A proline sits in the loop between a helix and a strand of FixK, a transcriptional regulator from Alphaproteobacteria. These elements and a second helix form the site for the nanobody (VHH) examined here. All structures and outcomes are computational predictions, and none has been confirmed by experiment.

Target sequence: MVVHIVEDDEAVADALAIALEDLDHHPITYKDAESFLTGAALTADDWVIVDIGLPDKCGTEVVRELMDLPTPPSILAISGKSKVNLLRQLRELPDLTVLRKPLSIDMLTAAMAPKAMV

Starting nanobody: QVQLQESGGGLVQAGGSLRLSCTTSGFTSSIYAVSWFRQAPGEEREFVGAIILSSGTTYYADSVKGRFTISRDNAKNTFYLQMNSLKTEDTAVYYCAALDDNPGYGYLRRYWGQGTQVTVSS

In silico complex, binder last:
């Protein structure tokens, strides 16, 4: 699968890209929201991983724009914020899955897995 | 597996009260919070309030603060939303949701109930 990574921390982006390649995905990295929104060729089968833990609204703006697409991709947020701050932030984005730093391959595998029987 | 089911919705006149229940199963210690959301037709889902399971701390949207109260009955695995002084703008489908912070994986994801209709008539 194509996985778009929107992350300004190069070390985090590189670690994610390596982990996703090890899972036989095709990572594409973007240093900021503008380069992603102007340059990405998205399909409904794609995944987008976006860091929303920064104090500005850049990451949450990306999520909102993706959710407004006619055929939205799958979206994962990443964050280093505390659970209580994330609970507040997720009031406005109630269906968003958030990966809490530090990230792991097991976390990515579980969060990206197809929905199991409910 | 985490499951939630709302009940207690119905038709009520403005100024009245209702208590919604959210019966849960499959909760583990990884469940961080239970929240109530609501959605009127043609609108986005709106946060109503939440309770943090470890502390019992509650949070409410400004539009319901002072009128709505969240509580928990651990013996029945049930969360309640007590709604007082109801207004016509409170008319919506009400959902409960659990925010899971699974320690084995460390990601936050919500599990949703099916919803219960509340209709407030003038």
């Amino acid at each position: 699968m194509v996985v778009h990574i929107v992350e300004d921390d190069e070390a985090v982006a590189d670690a994610l890209a390596i982990a996703l390649e090890d899972l036989d995905h095709h990572p594409i990295t973007y240093k900021d929201a503008e380069s992603f929104l102007t340059g990405a060729a998205l399909t409904a089968d794609d995944w987008v991983i976006v860091d929303i833990g920064l104090p500005d609204k850049c990451g949450t703006e990306v999520v909102r724009e993706l959710m407004d697409l006619p055929t939205p991709p799958s979206i994962l947020a990443i964050s280093g914020k505390s659970k209580v701050n994330l609970l507040r932030q997720l009031r406005e984005l109630p269906d968003l899955t958030v990966l809490r730093k530090p990230l792991s391959i097991d976390m990515l595998t579980a969060a990206m897995a197809p929905k199991a029987m409910v | 597996q985490v499951q939630l089911q709302e009940s207690g919705g119905g038709l009520v006149q403005a100024g009245g009260s209702l208590r919604l229940s959210c019966t849960t199963s499959g909760f583990t210690s990884s469940i961080y919070a239970v929240s109530w959301f609501r959605q009127a037709p043609g609108e986005e889902r709106e946060f109503v309030g939440a309770i943090i399971l470890s502390s019992g701390t509650t949070y409410y949207a400004d539009s319901v603060k002072g009128r709505f109260t969240i509580s928990r009955d651990n013996a029945k695995n049930t969360f309640y939303l007590q709604m007082n002084s109801l207004k016509t703008e409170d008319t919506a489908v009400y959902y409960c949701a659990a925010l899971d912070d699974n320690p084995g994986y460390g990601y936050l994801r919500r599990y949703w109930g099916q919803g219960t209709q509340v209709t407030v008539s003038s």

Residues are numbered sequentially along each chain, without an antibody scheme. The nanobody's CDR3 pairs with the backbone of target Val98 and Arg100, CDR1 rests against target Lys83, Val84 and Leu87, and the framework covers target Arg91 and the loop proline, Pro94. Each variant edits the reference, meaning the best nanobody so far, and is compared with it.

## Variant 1

Ser35→Asn/Asp101→Glu makes predicted binding much weaker. In the reference, binder Ser35 only grazes target Leu87, while binder Asp101 forms salt bridges with target Lys83 and Arg100. Both edits enlarge the side chain, but the variant cannot be placed reliably, so contacts do not show which is responsible.

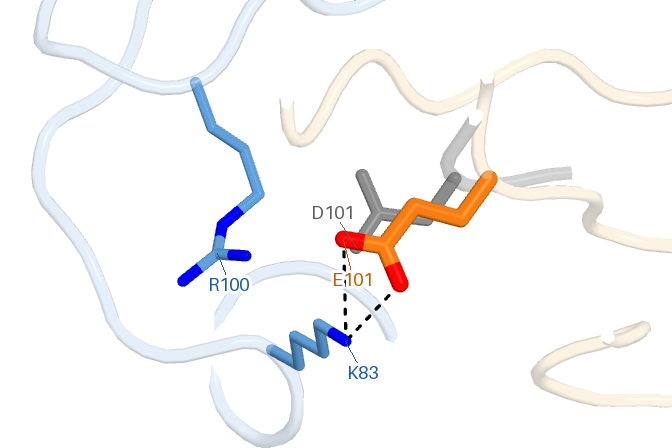
Asp101→Glu beside target Lys83 and Arg100, with the old side chain gray, the new one orange and target residues blue. Throughout, dashed lines are the polar contacts of just the one model drawn; some don't hold up in repeat predictions, and the text doesn't count them.

## Variant 2

Tyr107→Ile gives a large predicted gain and is carried forward. Both CDR3 side chains lie against target Leu99, Met107, Ala110 and Ala111, so the contacts alone do not explain the difference. A branched aliphatic residue may fit this nonpolar patch better than a bulky ring bearing a hydroxyl.

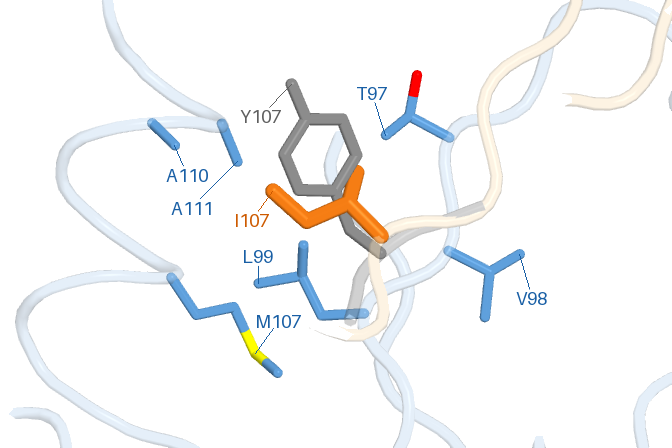
Tyr107→Ile with target Leu99, Met107, Ala110 and Ala111.

## Variant 3

Ile107→Arg/Arg110→Leu is expected to reduce affinity sharply. The first edit puts a charge at the position facing the nonpolar patch. The second removes an arginine that hydrogen-bonds to the backbone of target Leu90 and Pro94. Either could be costly, and the modelled complex is too uncertain to separate them.

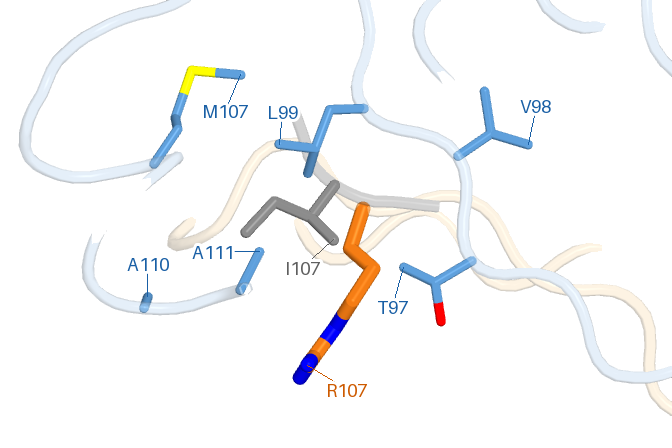
Ile107→Arg near target Leu99, Met107, Ala110 and Ala111.

## Variant 4

Leu99→Ile/Arg110→Thr is predicted to impair binding severely. Binder Leu99 touches target Leu87 and Leu90, whereas isoleucine reaches only Leu87. Binder Thr110 keeps the hydrogen bond to the target Pro94 backbone but loses packing there and the bond to Leu90. Both edits thus withdraw from target Leu90, which may contribute.

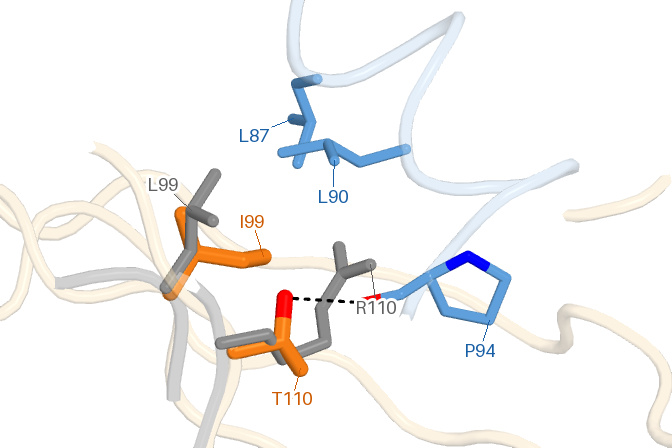
Leu99→Ile/Arg110→Thr with target Leu87, Leu90 and Pro94.

## Variant 5

Ile52→Phe/Leu108→Tyr brings a large predicted loss. In the reference, Ile52 of CDR2 meets target Leu87, and Leu108 of CDR3 lies against target Leu86 and Arg100 while pairing with the Val98 backbone. Aromatic rings may crowd either position, although no dependable structure is obtained to check this.

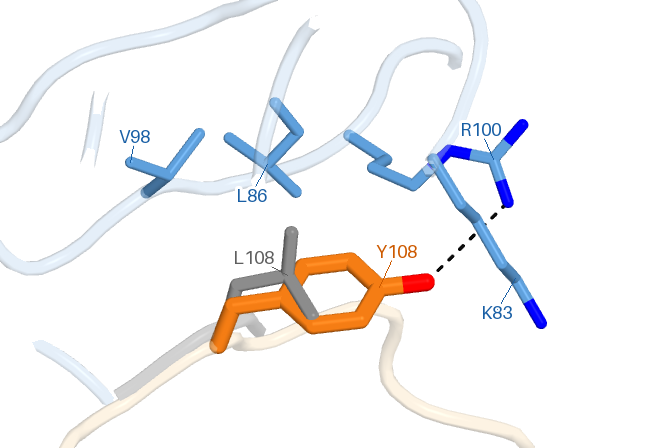
Leu108→Tyr beside target Lys83, Leu86, Val98 and Arg100.

## Variant 6

With Leu99→Tyr/Ile107→Val, predicted binding is far weaker, and the nanobody's placement is uncertain. Tyrosine may be too large for the space beside target Leu87 and Leu90, while valine, one carbon smaller than isoleucine, may underfill the patch around target Met107. Neither effect is isolated.

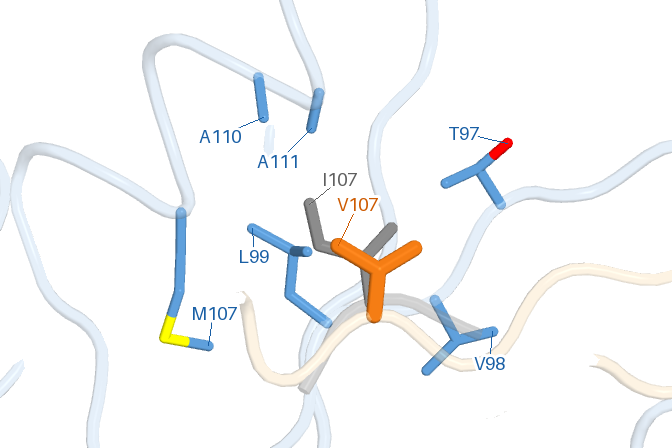
Ile107→Val with target Leu99, Met107, Ala110 and Ala111.

## Variant 7

Arg110→Leu alone is expected to reduce affinity greatly. Leucine trades the arginine's contacts for packing against target Leu90 and Leu93 and a backbone hydrogen bond with target Leu96. Elsewhere, binder Phe47 moves from target Arg91 to Arg88, binder Leu108 leaves target Leu86, and binder Glu44 nears the like-charged target Glu92. These wider changes plausibly outweigh the new local contacts.

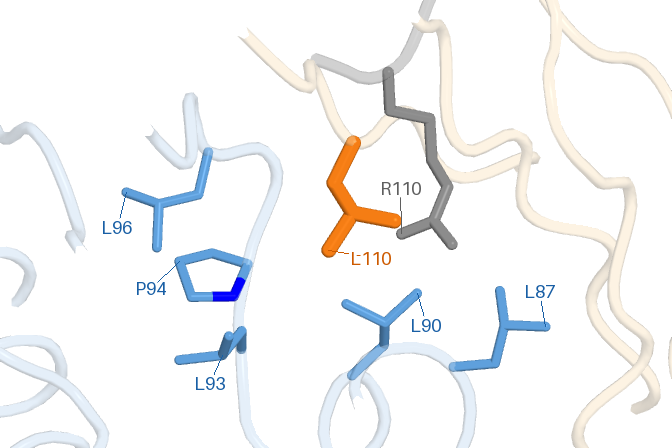
Arg110→Leu among target Leu90, Leu93, Pro94 and Leu96.

## Variant 8

Asp101→Glu/Ile107→Arg is predicted to impair binding heavily, and no reliable complex emerges. Glutamate preserves the charge facing target Lys83 and Arg100, whereas arginine adds one opposite the nonpolar patch. Chemistry makes arginine the likelier cause, although both variants containing it carry a second edit.

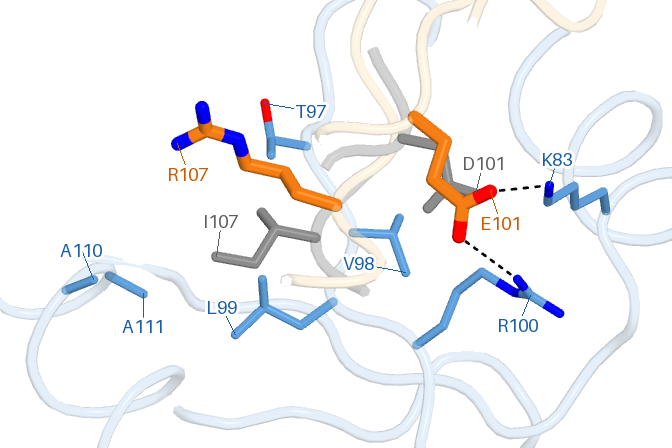
Asp101→Glu/Ile107→Arg with target Lys83, Leu99, Arg100, Ala110 and Ala111.

## Variant 9

Leu53→Arg/Arg110→Tyr makes predicted binding much stronger, and both edits join Ile107 in the reference. Position 53, in CDR2, has no persistent target contact before or after. Binder Tyr110 still lies against target Pro94 but lacks the arginine's hydrogen bonds, so these appear dispensable. Binder Arg45 gains a salt bridge to target Asp95 as binder Trp112 loses its hydrogen bond there, and binder Tyr32 and Tyr59 gain packing against target Val84 and Leu87, respectively. Aromatic rings often sit well against proline, a possible explanation, but the two edits are not separated.

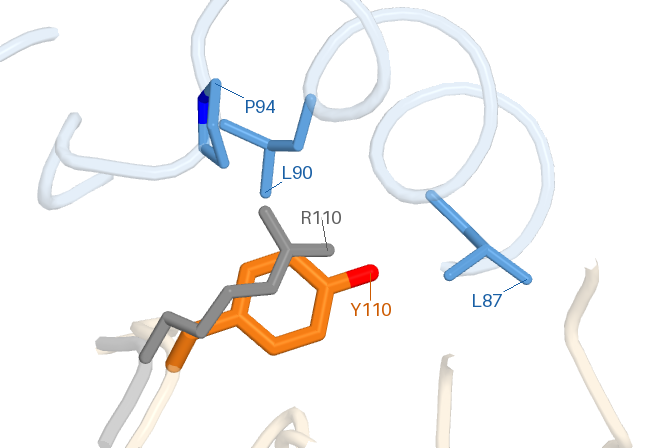
Arg110→Tyr beside target Leu87, Leu90 and Pro94.

## Variant 10

Tyr110→Leu produces a large predicted loss. Leucine leaves target Pro94 and again engages Leu90, Leu93 and Leu96. The nanobody shifts, separating its Tyr32 from target Val84 and its Phe37 from target Pro94. Leucine is therefore disfavored against both arginine and tyrosine, perhaps because accommodating it displaces the rest of the interface.

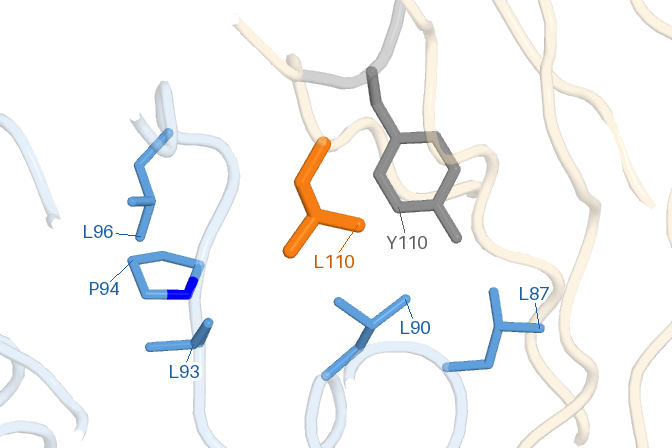
Tyr110→Leu among target Leu90, Leu93, Pro94 and Leu96.

## Variant 11

For Ile107→Met/Tyr110→Leu, predicted binding is much weaker. Methionine retains most of the nonpolar patch but exchanges target Met107 for Thr97. Binder Leu110 repeats its earlier contacts, with the same losses at target Val84 and Pro94. Since that edit alone suffices for a large predicted loss, the effect of methionine is unresolved.

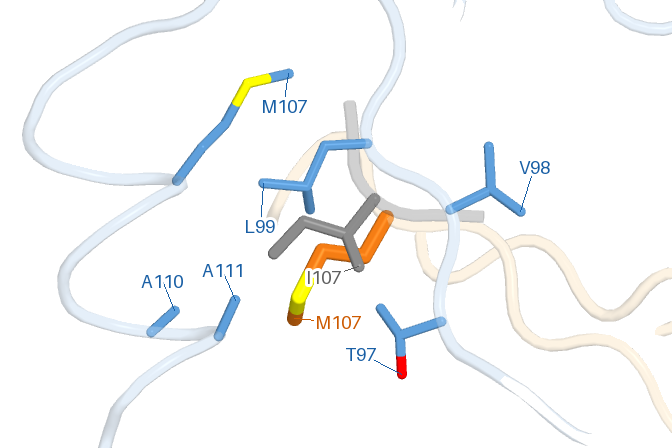
Ile107→Met with target Thr97, Leu99, Met107, Ala110 and Ala111.

## Variant 12

Ala33→Ile/Leu99→Tyr is expected to reduce affinity substantially. Binder Ala33, in CDR1, and binder Leu99 both meet target Leu87 in the reference, so enlarging them may overcrowd that helix face. As with the earlier variant containing Tyr99, the complex is too uncertain for new contacts to be assigned.

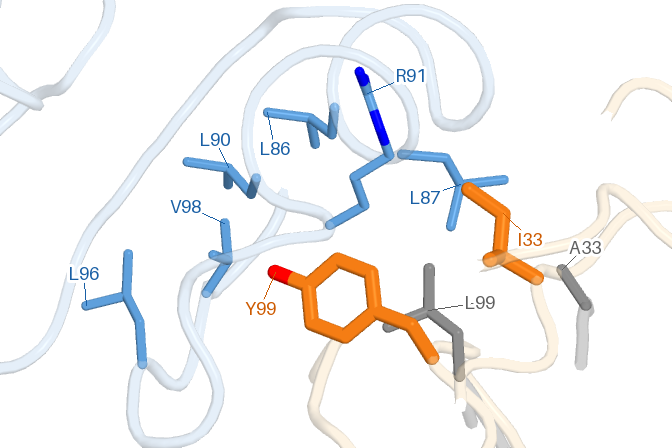
Ala33→Ile/Leu99→Tyr near target Leu86, Leu87, Leu90 and Arg91.

## Variant 13

Gly106→Ser/Arg109→Tyr is predicted to impair binding strongly. These CDR3 positions keep their backbone hydrogen bond with target Arg100 and their packing against target Thr97, respectively. Only the contact between binder Ile107 and target Ala110 disappears, which does not readily explain so large an effect.

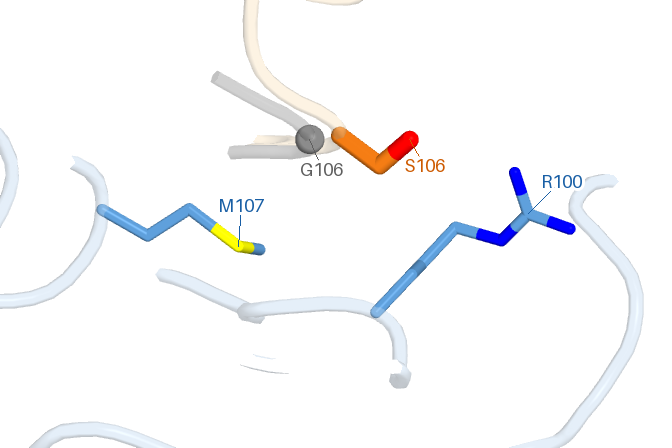
Gly106→Ser beside target Arg100 and Met107.

## Variant 14

Ser55→Gly/Asp101→Glu leaves predicted binding about the same, and the reference is retained. Position 55, in CDR2, makes no lasting target contact in either form. Binder Glu101 loses packing against target Lys83 but keeps the salt bridges to Lys83 and Arg100, and binder Glu44 gains one to target Arg64. Glutamate thus seems tolerated, pointing to Asn35 and Arg107 as the liabilities in variants 1 and 8, although those have different backgrounds.

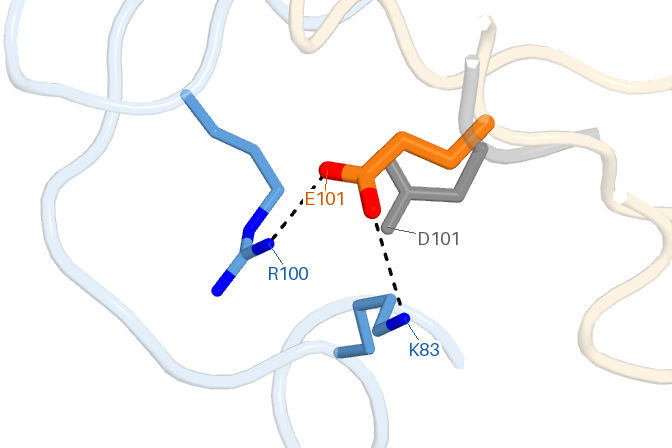
Asp101→Glu with target Lys83 and Arg100.

## Variant 15

Ser35→Val/Leu108→Asp results in a large predicted loss. Valine, like serine, only brushes target Leu87. Aspartate keeps the leucine's contacts and adds salt bridges to target Lys83 and Arg100, but the nanobody shifts, parting its Tyr32 from target Val84 and its Tyr59 from target Leu87. The new ion pairs may not repay the cost of placing a charge against target Leu86, though valine could also contribute.

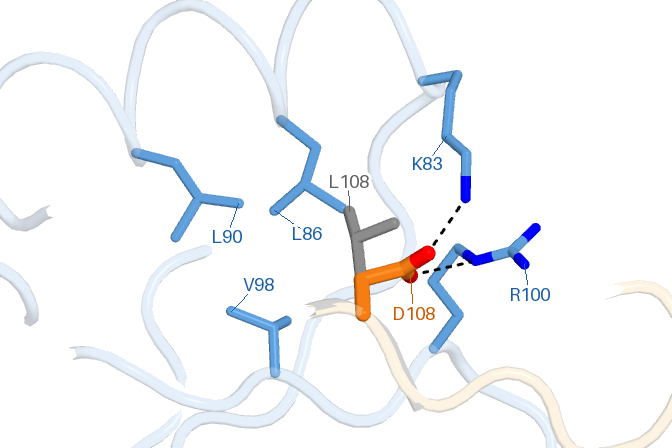
Leu108→Asp beside target Lys83, Leu86, Val98 and Arg100.

## Variant 16

With Tyr59→Gly, predicted binding is essentially unchanged, and the edit is not carried forward. This CDR2 position loses its contact with target Leu87, and binder Asp101 loses its salt bridge to target Arg100. Neither appears essential, possibly because other binder residues also cover these two target side chains.

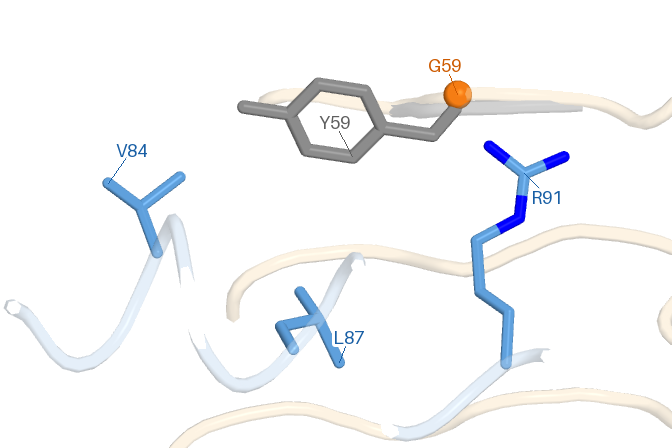
Tyr59→Gly near target Val84, Leu87 and Arg91.

## Final design and site preferences

The best design is variant 9, which carries Leu53→Arg/Tyr107→Ile/Arg110→Tyr relative to the start and has much stronger predicted binding.

Final nanobody: QVQLQESGGGLVQAGGSLRLSCTTSGFTSSIYAVSWFRQAPGEEREFVGAIIRSSGTTYYADSVKGRFTISRDNAKNTFYLQMNSLKTEDTAVYYCAALDDNPGYGILRYYWGQGTQVTVSS

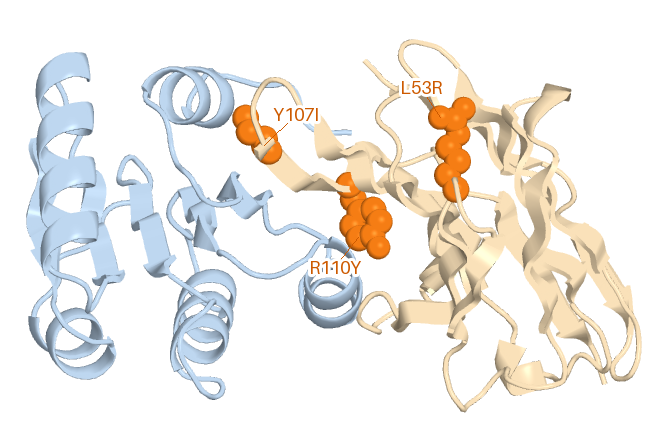
The whole final complex, with the target pale blue, the binder pale orange and side chains that differ from the start as orange spheres.

The predictions favor a CDR3 that pairs with the target strand through the backbone of Gly106 and Leu108 and presents Ile107 to the patch of target Leu99, Met107, Ala110 and Ala111. At binder position 110 they favor a side chain resting against target Pro94, which is tyrosine in the best design. That design also keeps binder Ala33 and Leu99 against target Leu87, binder Leu108 against target Leu86, and an acid at position 101 facing target Lys83, where aspartate or glutamate appears acceptable. Binder positions 55 and 59 seem permissive.

The clearest choices to avoid are leucine at binder position 110 and tyrosine at 107. Paired edits suggest, less firmly, avoiding charge at 107 or 108, extra bulk at 33, 35, 52, 99 or 108, and changes at 106 and 109. Added contacts bring no predicted gain in the variants where the nanobody shifts out of position.